# Mutating a minibinder against glutamate 5-kinase

The target is glutamate 5-kinase: MDKGAENAVKKGMGLLPSGIVEVSGEFDRGDIVDIGSDGKVFAKGITDYTSSELNKIKGKHSDMIEKTLGYKNYDEVVRKTNIGLL

The starting minibinder: HKSEMEILEEILGEDLGLEPSSIEFRLFRHSIRTGYSPERFLRKYAKHAGKEEAEKAVKVYRKIRREVALNQ

Structure prediction before any mutation:
Amino acid sequence: MDKGAENAVKKGMGLLPSGIVEVSGEFDRGDIVDIGSDGKVFAKGITDYTSSELNKIKGKHSDMIEKTLGYKNYDEVVRKTNIGLL
Amino acid sequence: HKSEMEILEEILGEDLGLEPSSIEFRLFRHSIRTGYSPERFLRKYAKHAGKEEAEKAVKVYRKIRREVALNQ
Repeated sequence: MDKGAENAVKKGMGLLPSGIVEVSGEFDRGDIVDIGSDGKVFAKGITDYTSSELNKIKGKHSDMIEKTLGYKNYDEVVRKTNIGLL
Repeated sequence: HKSEMEILEEILGEDLGLEPSSIEFRLFRHSIRTGYSPERFLRKYAKHAGKEEAEKAVKVYRKIRREVALNQ
């Protein structure tokens, strides 16, 4: 993710699609995933979207989720209450 | 009546020593709110922390489910 998104998450904000630069590995909704910046994992979170869905919406504004996927669960990829800082 | 959060804090703190800020605590909370079966909870927890830890955790998860159901 970019530095602005990292700072927002550290301030207790959720992870938005626009803050995602790269998606690695395969995972399903409800999995615990690593959240990193500059090659360093700084948090873990419970994802609300699969790895496939994230690869389609990464870098896009949350308003584009429904247009991109055909549906939308949450604006946040990882809700703020589902993030644990390391 | 105790809230869902109060039940989680009490049981997870006493039985597992988990703080509300930990990702493990948040997985318990998420699983309760989503209605995961103990089997699905076990799989998600094991993926994170391994089967041995997940088997301990699922016993606590069943206890929480009972308490939440009783506190309606």

All structures and binding effects described here are computed, not measured.

## I23Y and K44E

What happens when the binder takes on I23Y and K44E together? Predicted affinity decreases sharply. In the parent, the best design so far, I23 on helix 2 rests against target I32, K44 and G45. The binder's own K44, on helix 3, forms a salt bridge with target D31, touches G30 and hydrogen-bonds to the R29 backbone. The candidate cannot be placed reliably. Tyrosine may be too bulky and glutamate may repel D31, but their effects cannot be separated.

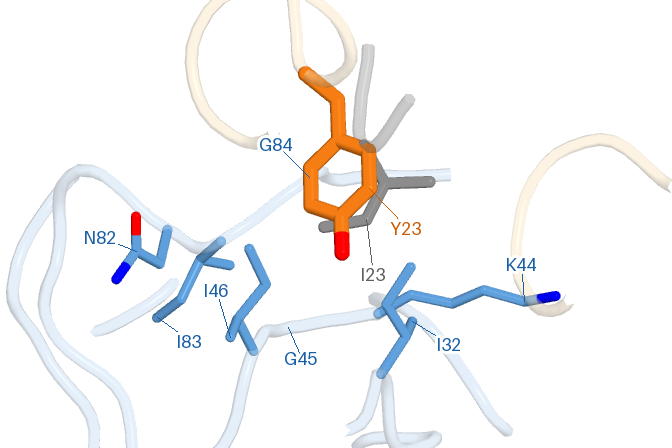
I23Y near target I32, K44 and G45, with the old side chain gray, the new one orange and target residues blue. These views use one predicted model apiece and draw its polar contacts as dashes; the discussion ignores those that don't recur across predictions.

## H48I

Can isoleucine stand in for the binder's H48? The mutation is predicted to impair binding severely. From helix 3, histidine leans on target I32 and K44, and without it no dependable arrangement emerges. A flat, polar ring may fit here in a way that a branched hydrocarbon cannot.

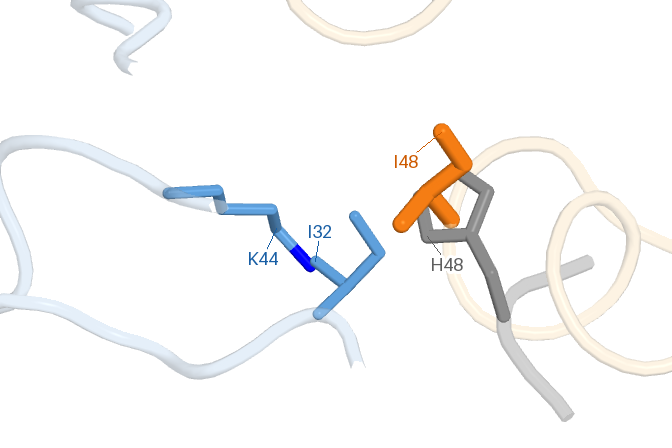
H48I beside target I32 and K44.

## I23L and R29G

How does the binder fare with I23L and R29G? The pair is predicted to destabilize the complex greatly, leaving its geometry uncertain. Leucine reshapes the contact with target I32, K44 and G45. Glycine removes an arginine that hydrogen-bonds to the backbone of target T81, and may also loosen helix 2. Either mutation could be responsible.

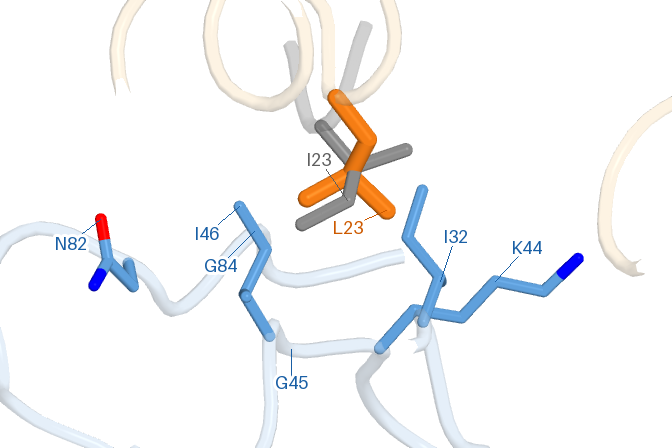
I23L near target I32, K44 and G45.

## H30S

What does a smaller side chain do in H30S? It is predicted to diminish binding drastically. The binder's H30, on helix 2, lies against target I46, whereas the candidate has no clear docking position. Serine is probably too short to cover that hydrophobic strand residue.

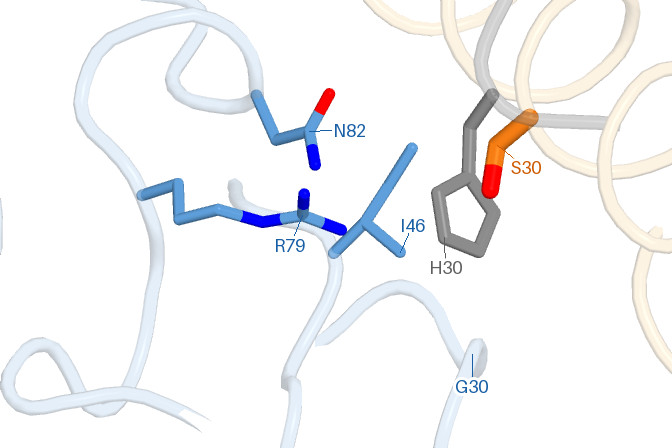
H30S with target G30, I46, R79 and N82.

## Y36F and K44Q

Where does combining Y36F with K44Q lead? To a large decrease in predicted affinity. The binder's loop residue Y36 only grazes target R29 and G30, while its K44 pairs with target D31. Losing that charge is a plausible cause, but the mutations arrive together and yield no trustworthy structure to inspect.

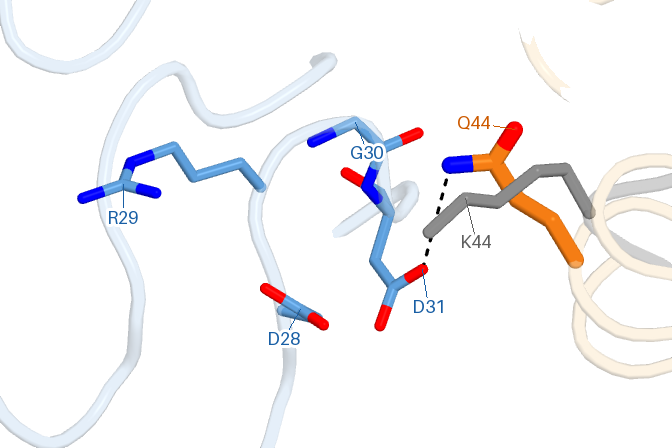
K44Q near target D28, R29, G30 and D31.

## L27I

Does moving a branch point, as in L27I, matter? This mutation is predicted to impair binding heavily. The binder's L27, on helix 2, nestles against target I32 and I46; with isoleucine, the binding mode is unresolved. Since the isomers are similarly hydrophobic, shape seems the likely difference.

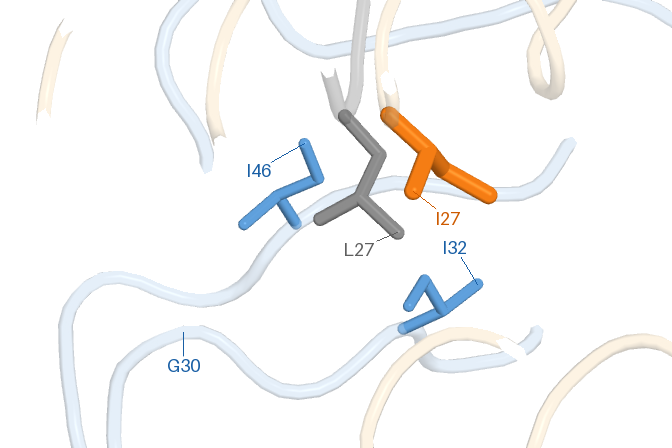
L27I facing target G30, I32 and I46.

## L27F

What about an aromatic ring at the same position, with L27F? Predicted affinity increases, and this candidate becomes the parent. Phenylalanine keeps leucine's contacts with target I32 and I46, although the binder's R26 stops touching target N82. The broader ring may cover these hydrophobic side chains more fully.

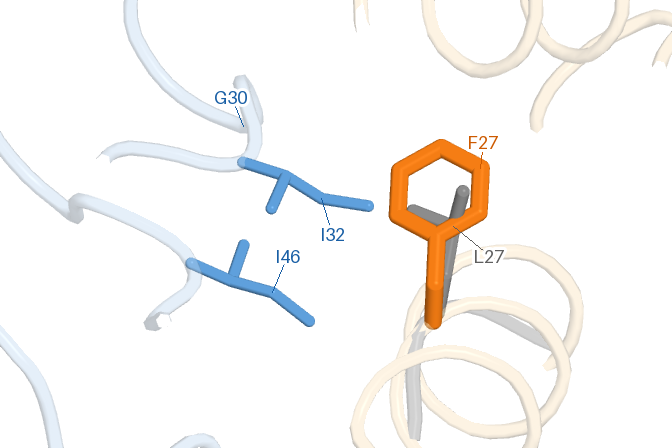
L27F facing target G30, I32 and I46.

## I23Q

With F27 in place, how does the binder respond to I23Q? The mutation is predicted to destabilize the complex severely. Isoleucine's fit against target I32, K44 and G45 gives way to an uncertain placement. A flexible amide may be a poor substitute for compact, nonpolar bulk on these strands.

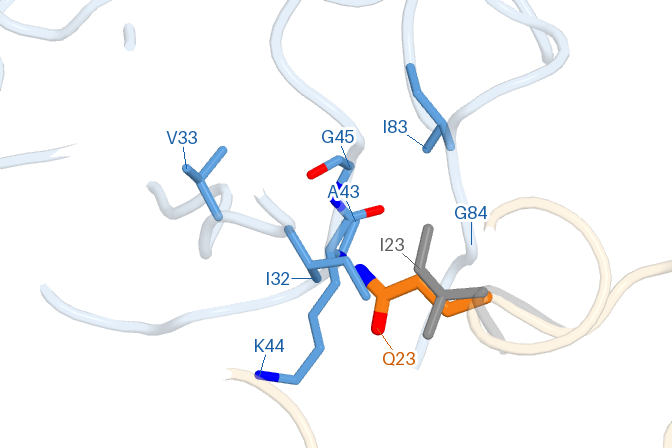
I23Q, with the candidate laid onto the parent's pose, near target I32, K44 and G45.

## K44R

Is one positive charge as good as another in K44R? The swap is predicted to diminish binding, so the binder keeps lysine. Arginine preserves the salt bridge to target D31 and the hydrogen bond to the R29 backbone, but loses contact with G30. Binder I23 newly touches target G84. Lysine's fit along the target surface appears to matter beyond its charge.

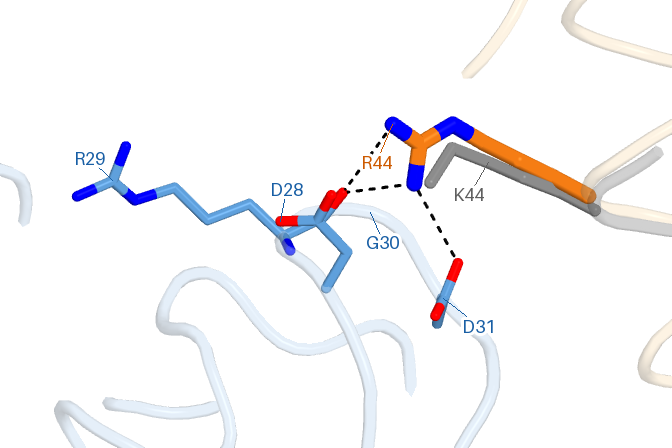
K44R beside target R29, G30 and D31.

## I23P and Y36F

What follows from I23P together with Y36F? Predicted affinity decreases steeply, and no reliable complex emerges. Proline could distort helix 2 just where I23 meets target I32, K44 and G45. That seems likelier to matter than the hydroxyl of binder Y36, which only skims the target, though neither mutation is tested alone.

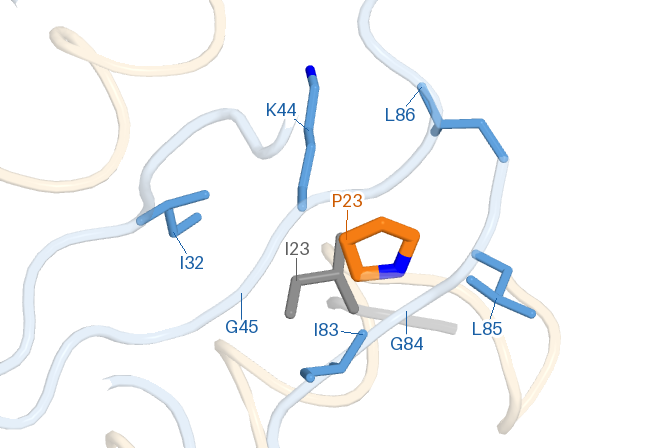
I23P near target I32, K44, G45 and G84.

## F27E and K47R

How do F27E and K47R act in combination? They are predicted to impair binding greatly. In the parent, F27 covers target I32 and I46, and K47 on helix 3 forms a salt bridge with target D31. The new contacts cannot be assigned with confidence, but burying a carboxylate against isoleucines would probably be costly.

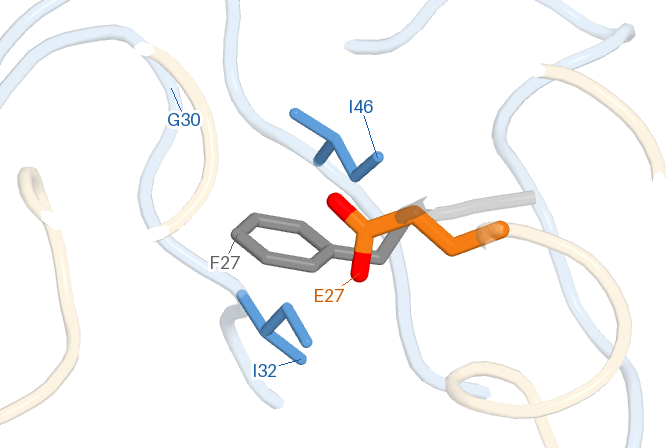
F27E facing target G30, I32 and I46.

## F27Q

Would an uncharged polar residue serve there, as in F27Q? Predicted affinity decreases by a wide margin. Glutamine still reaches target I32 and I46, and binder R26 regains its contact with target N82. Touching the same residues is apparently not enough: this patch seems to prefer a well-shaped nonpolar partner.

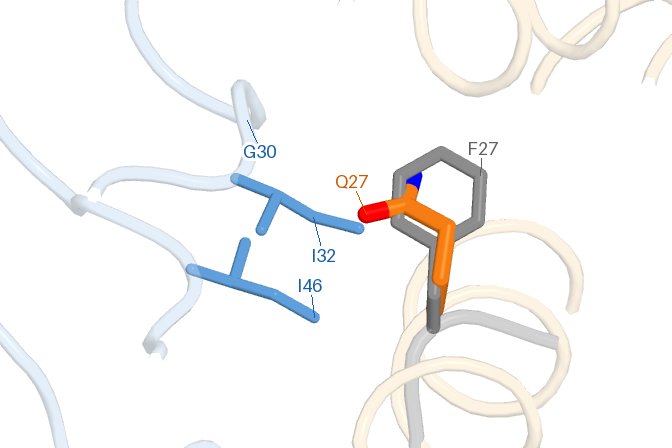
F27Q with target G30, I32 and I46.

## E4M and R26I

What if charged residues turn hydrophobic, through E4M and R26I? The pair is predicted to boost binding, and both mutations pass into the new parent. On helix 2, R26 touches target T81 and hydrogen-bonds to the backbone of K80, T81 and I83; isoleucine instead sits against target N82. Binder position 4, on helix 1, has no lasting target contact before or after. Simple packing may cost less than stripping water from arginine, but neither mutation can be credited alone.

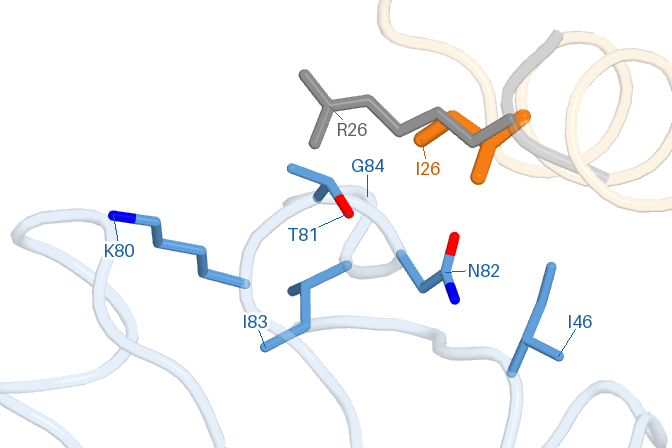
R26I near target K80, T81, N82 and I83.

## K47R

What does K47R do on its own? Predicted affinity is essentially unchanged, and the parent keeps K47. Arginine maintains the salt bridge to target D31 and adds a hydrogen bond to the backbone of target E26, without evident benefit. This tolerance suggests that F27E drives the loss in the earlier pairing.

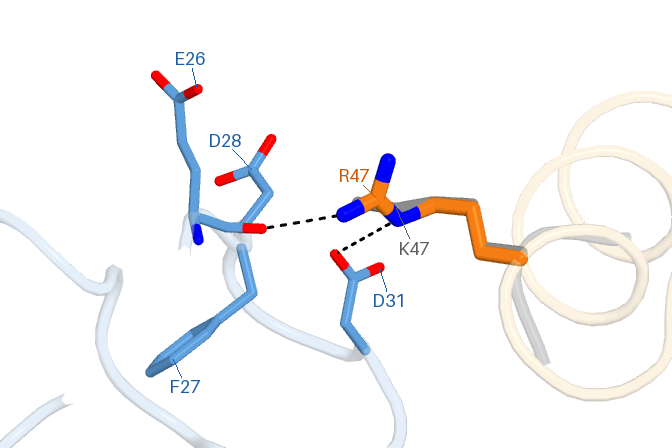
K47R beside target E26, F27, D28 and D31.

## I23K

Can the binder accommodate a positive charge through I23K? The mutation is predicted to diminish binding sharply, with no well-defined placement on the target. Isoleucine's neighbours there are I32, K44 and G45, so lysine would plausibly face both a hydrophobic surface and a like charge.

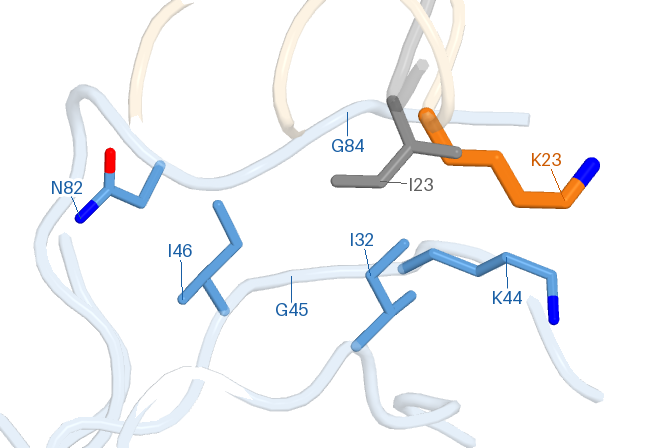
I23K near target I32, K44 and G45.

## H1Q

Does H1Q, at the binder's N-terminus, make any difference? It is predicted to improve binding, and the candidate becomes the parent. Neither histidine nor glutamine makes steady contact with the target from this loop, so the contacts do not explain the gain.

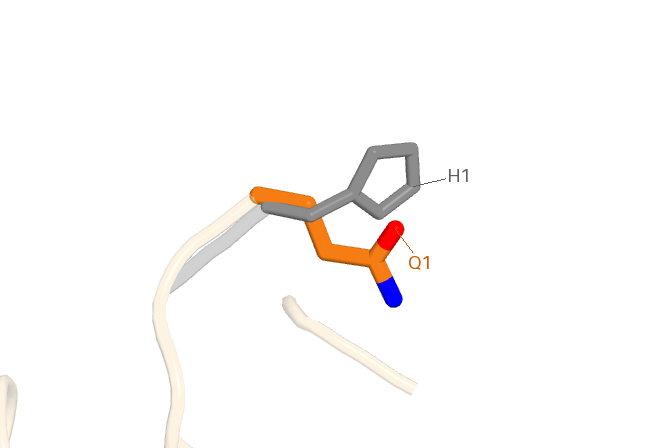
H1Q, with no target residue close enough to be drawn.

## K44Y

How does an aromatic side chain fare in the binder's K44Y? It is predicted to destabilize the complex strongly. Tyrosine settles against target I32 and K44, giving up lysine's interactions with target R29, G30 and D31. Binder K47 also loses its close packing with D31. The new contacts apparently cannot replace the salt bridge and backbone hydrogen bond.

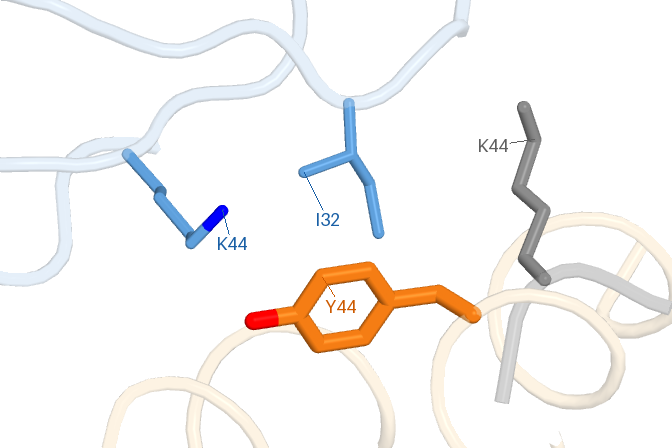
K44Y, with the parent laid onto the candidate's pose, beside target I32 and K44.

## I26M

What comes of a longer, more flexible side chain in I26M? Predicted affinity stays about level, so the parent retains I26. Methionine touches target I83 as well as N82, and binder R29 gains a hydrogen bond to N82. The cost of ordering a flexible chain may offset these additions.

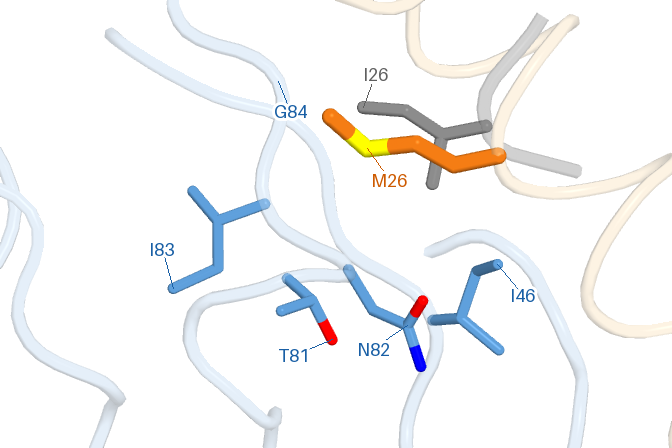
I26M near target T81, N82 and I83.

## H1Q, E4M, R26I and L27F together

The best design overall carries these four mutations. Its predicted affinity is far higher than that of the starting binder, and its interface is modelled with confidence.

Its sequence: QKSMMEILEEILGEDLGLEPSSIEFIFFRHSIRTGYSPERFLRKYAKHAGKEEAEKAVKVYRKIRREVALNQ

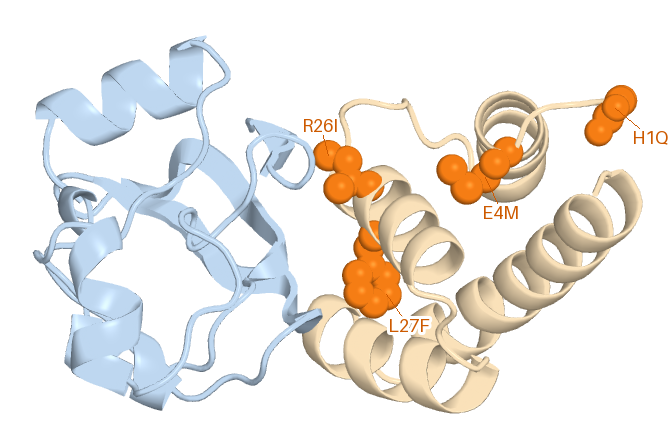
The whole final complex, with the target pale blue, the binder pale orange and side chains that differ from the start as orange spheres.

So what does this target want from a binder? The predictions favor closely fitted cover for the strand surface around target I32, G45 and I46. On binder helix 2, that means isoleucine at 23 and phenylalanine at 27, supported by H30 against target I46 and, from helix 3, H48 against target I32 and K44.

Near target D31, they favor positive charge: lysine specifically at binder position 44, and either lysine or arginine at 47. By the target's T81 and N82 loop, isoleucine and methionine serve about equally at binder position 26. Binder R29 supplies a hydrogen bond to that loop's backbone, though its contribution is never isolated.

The changes to avoid, by these predictions, are polar or charged side chains at binder positions 23 and 27, isoleucine at 27, serine at 30, isoleucine at 48 and loss of the lysine at 44. Matching the target's shape and chemistry appears to count for more than simply adding contacts.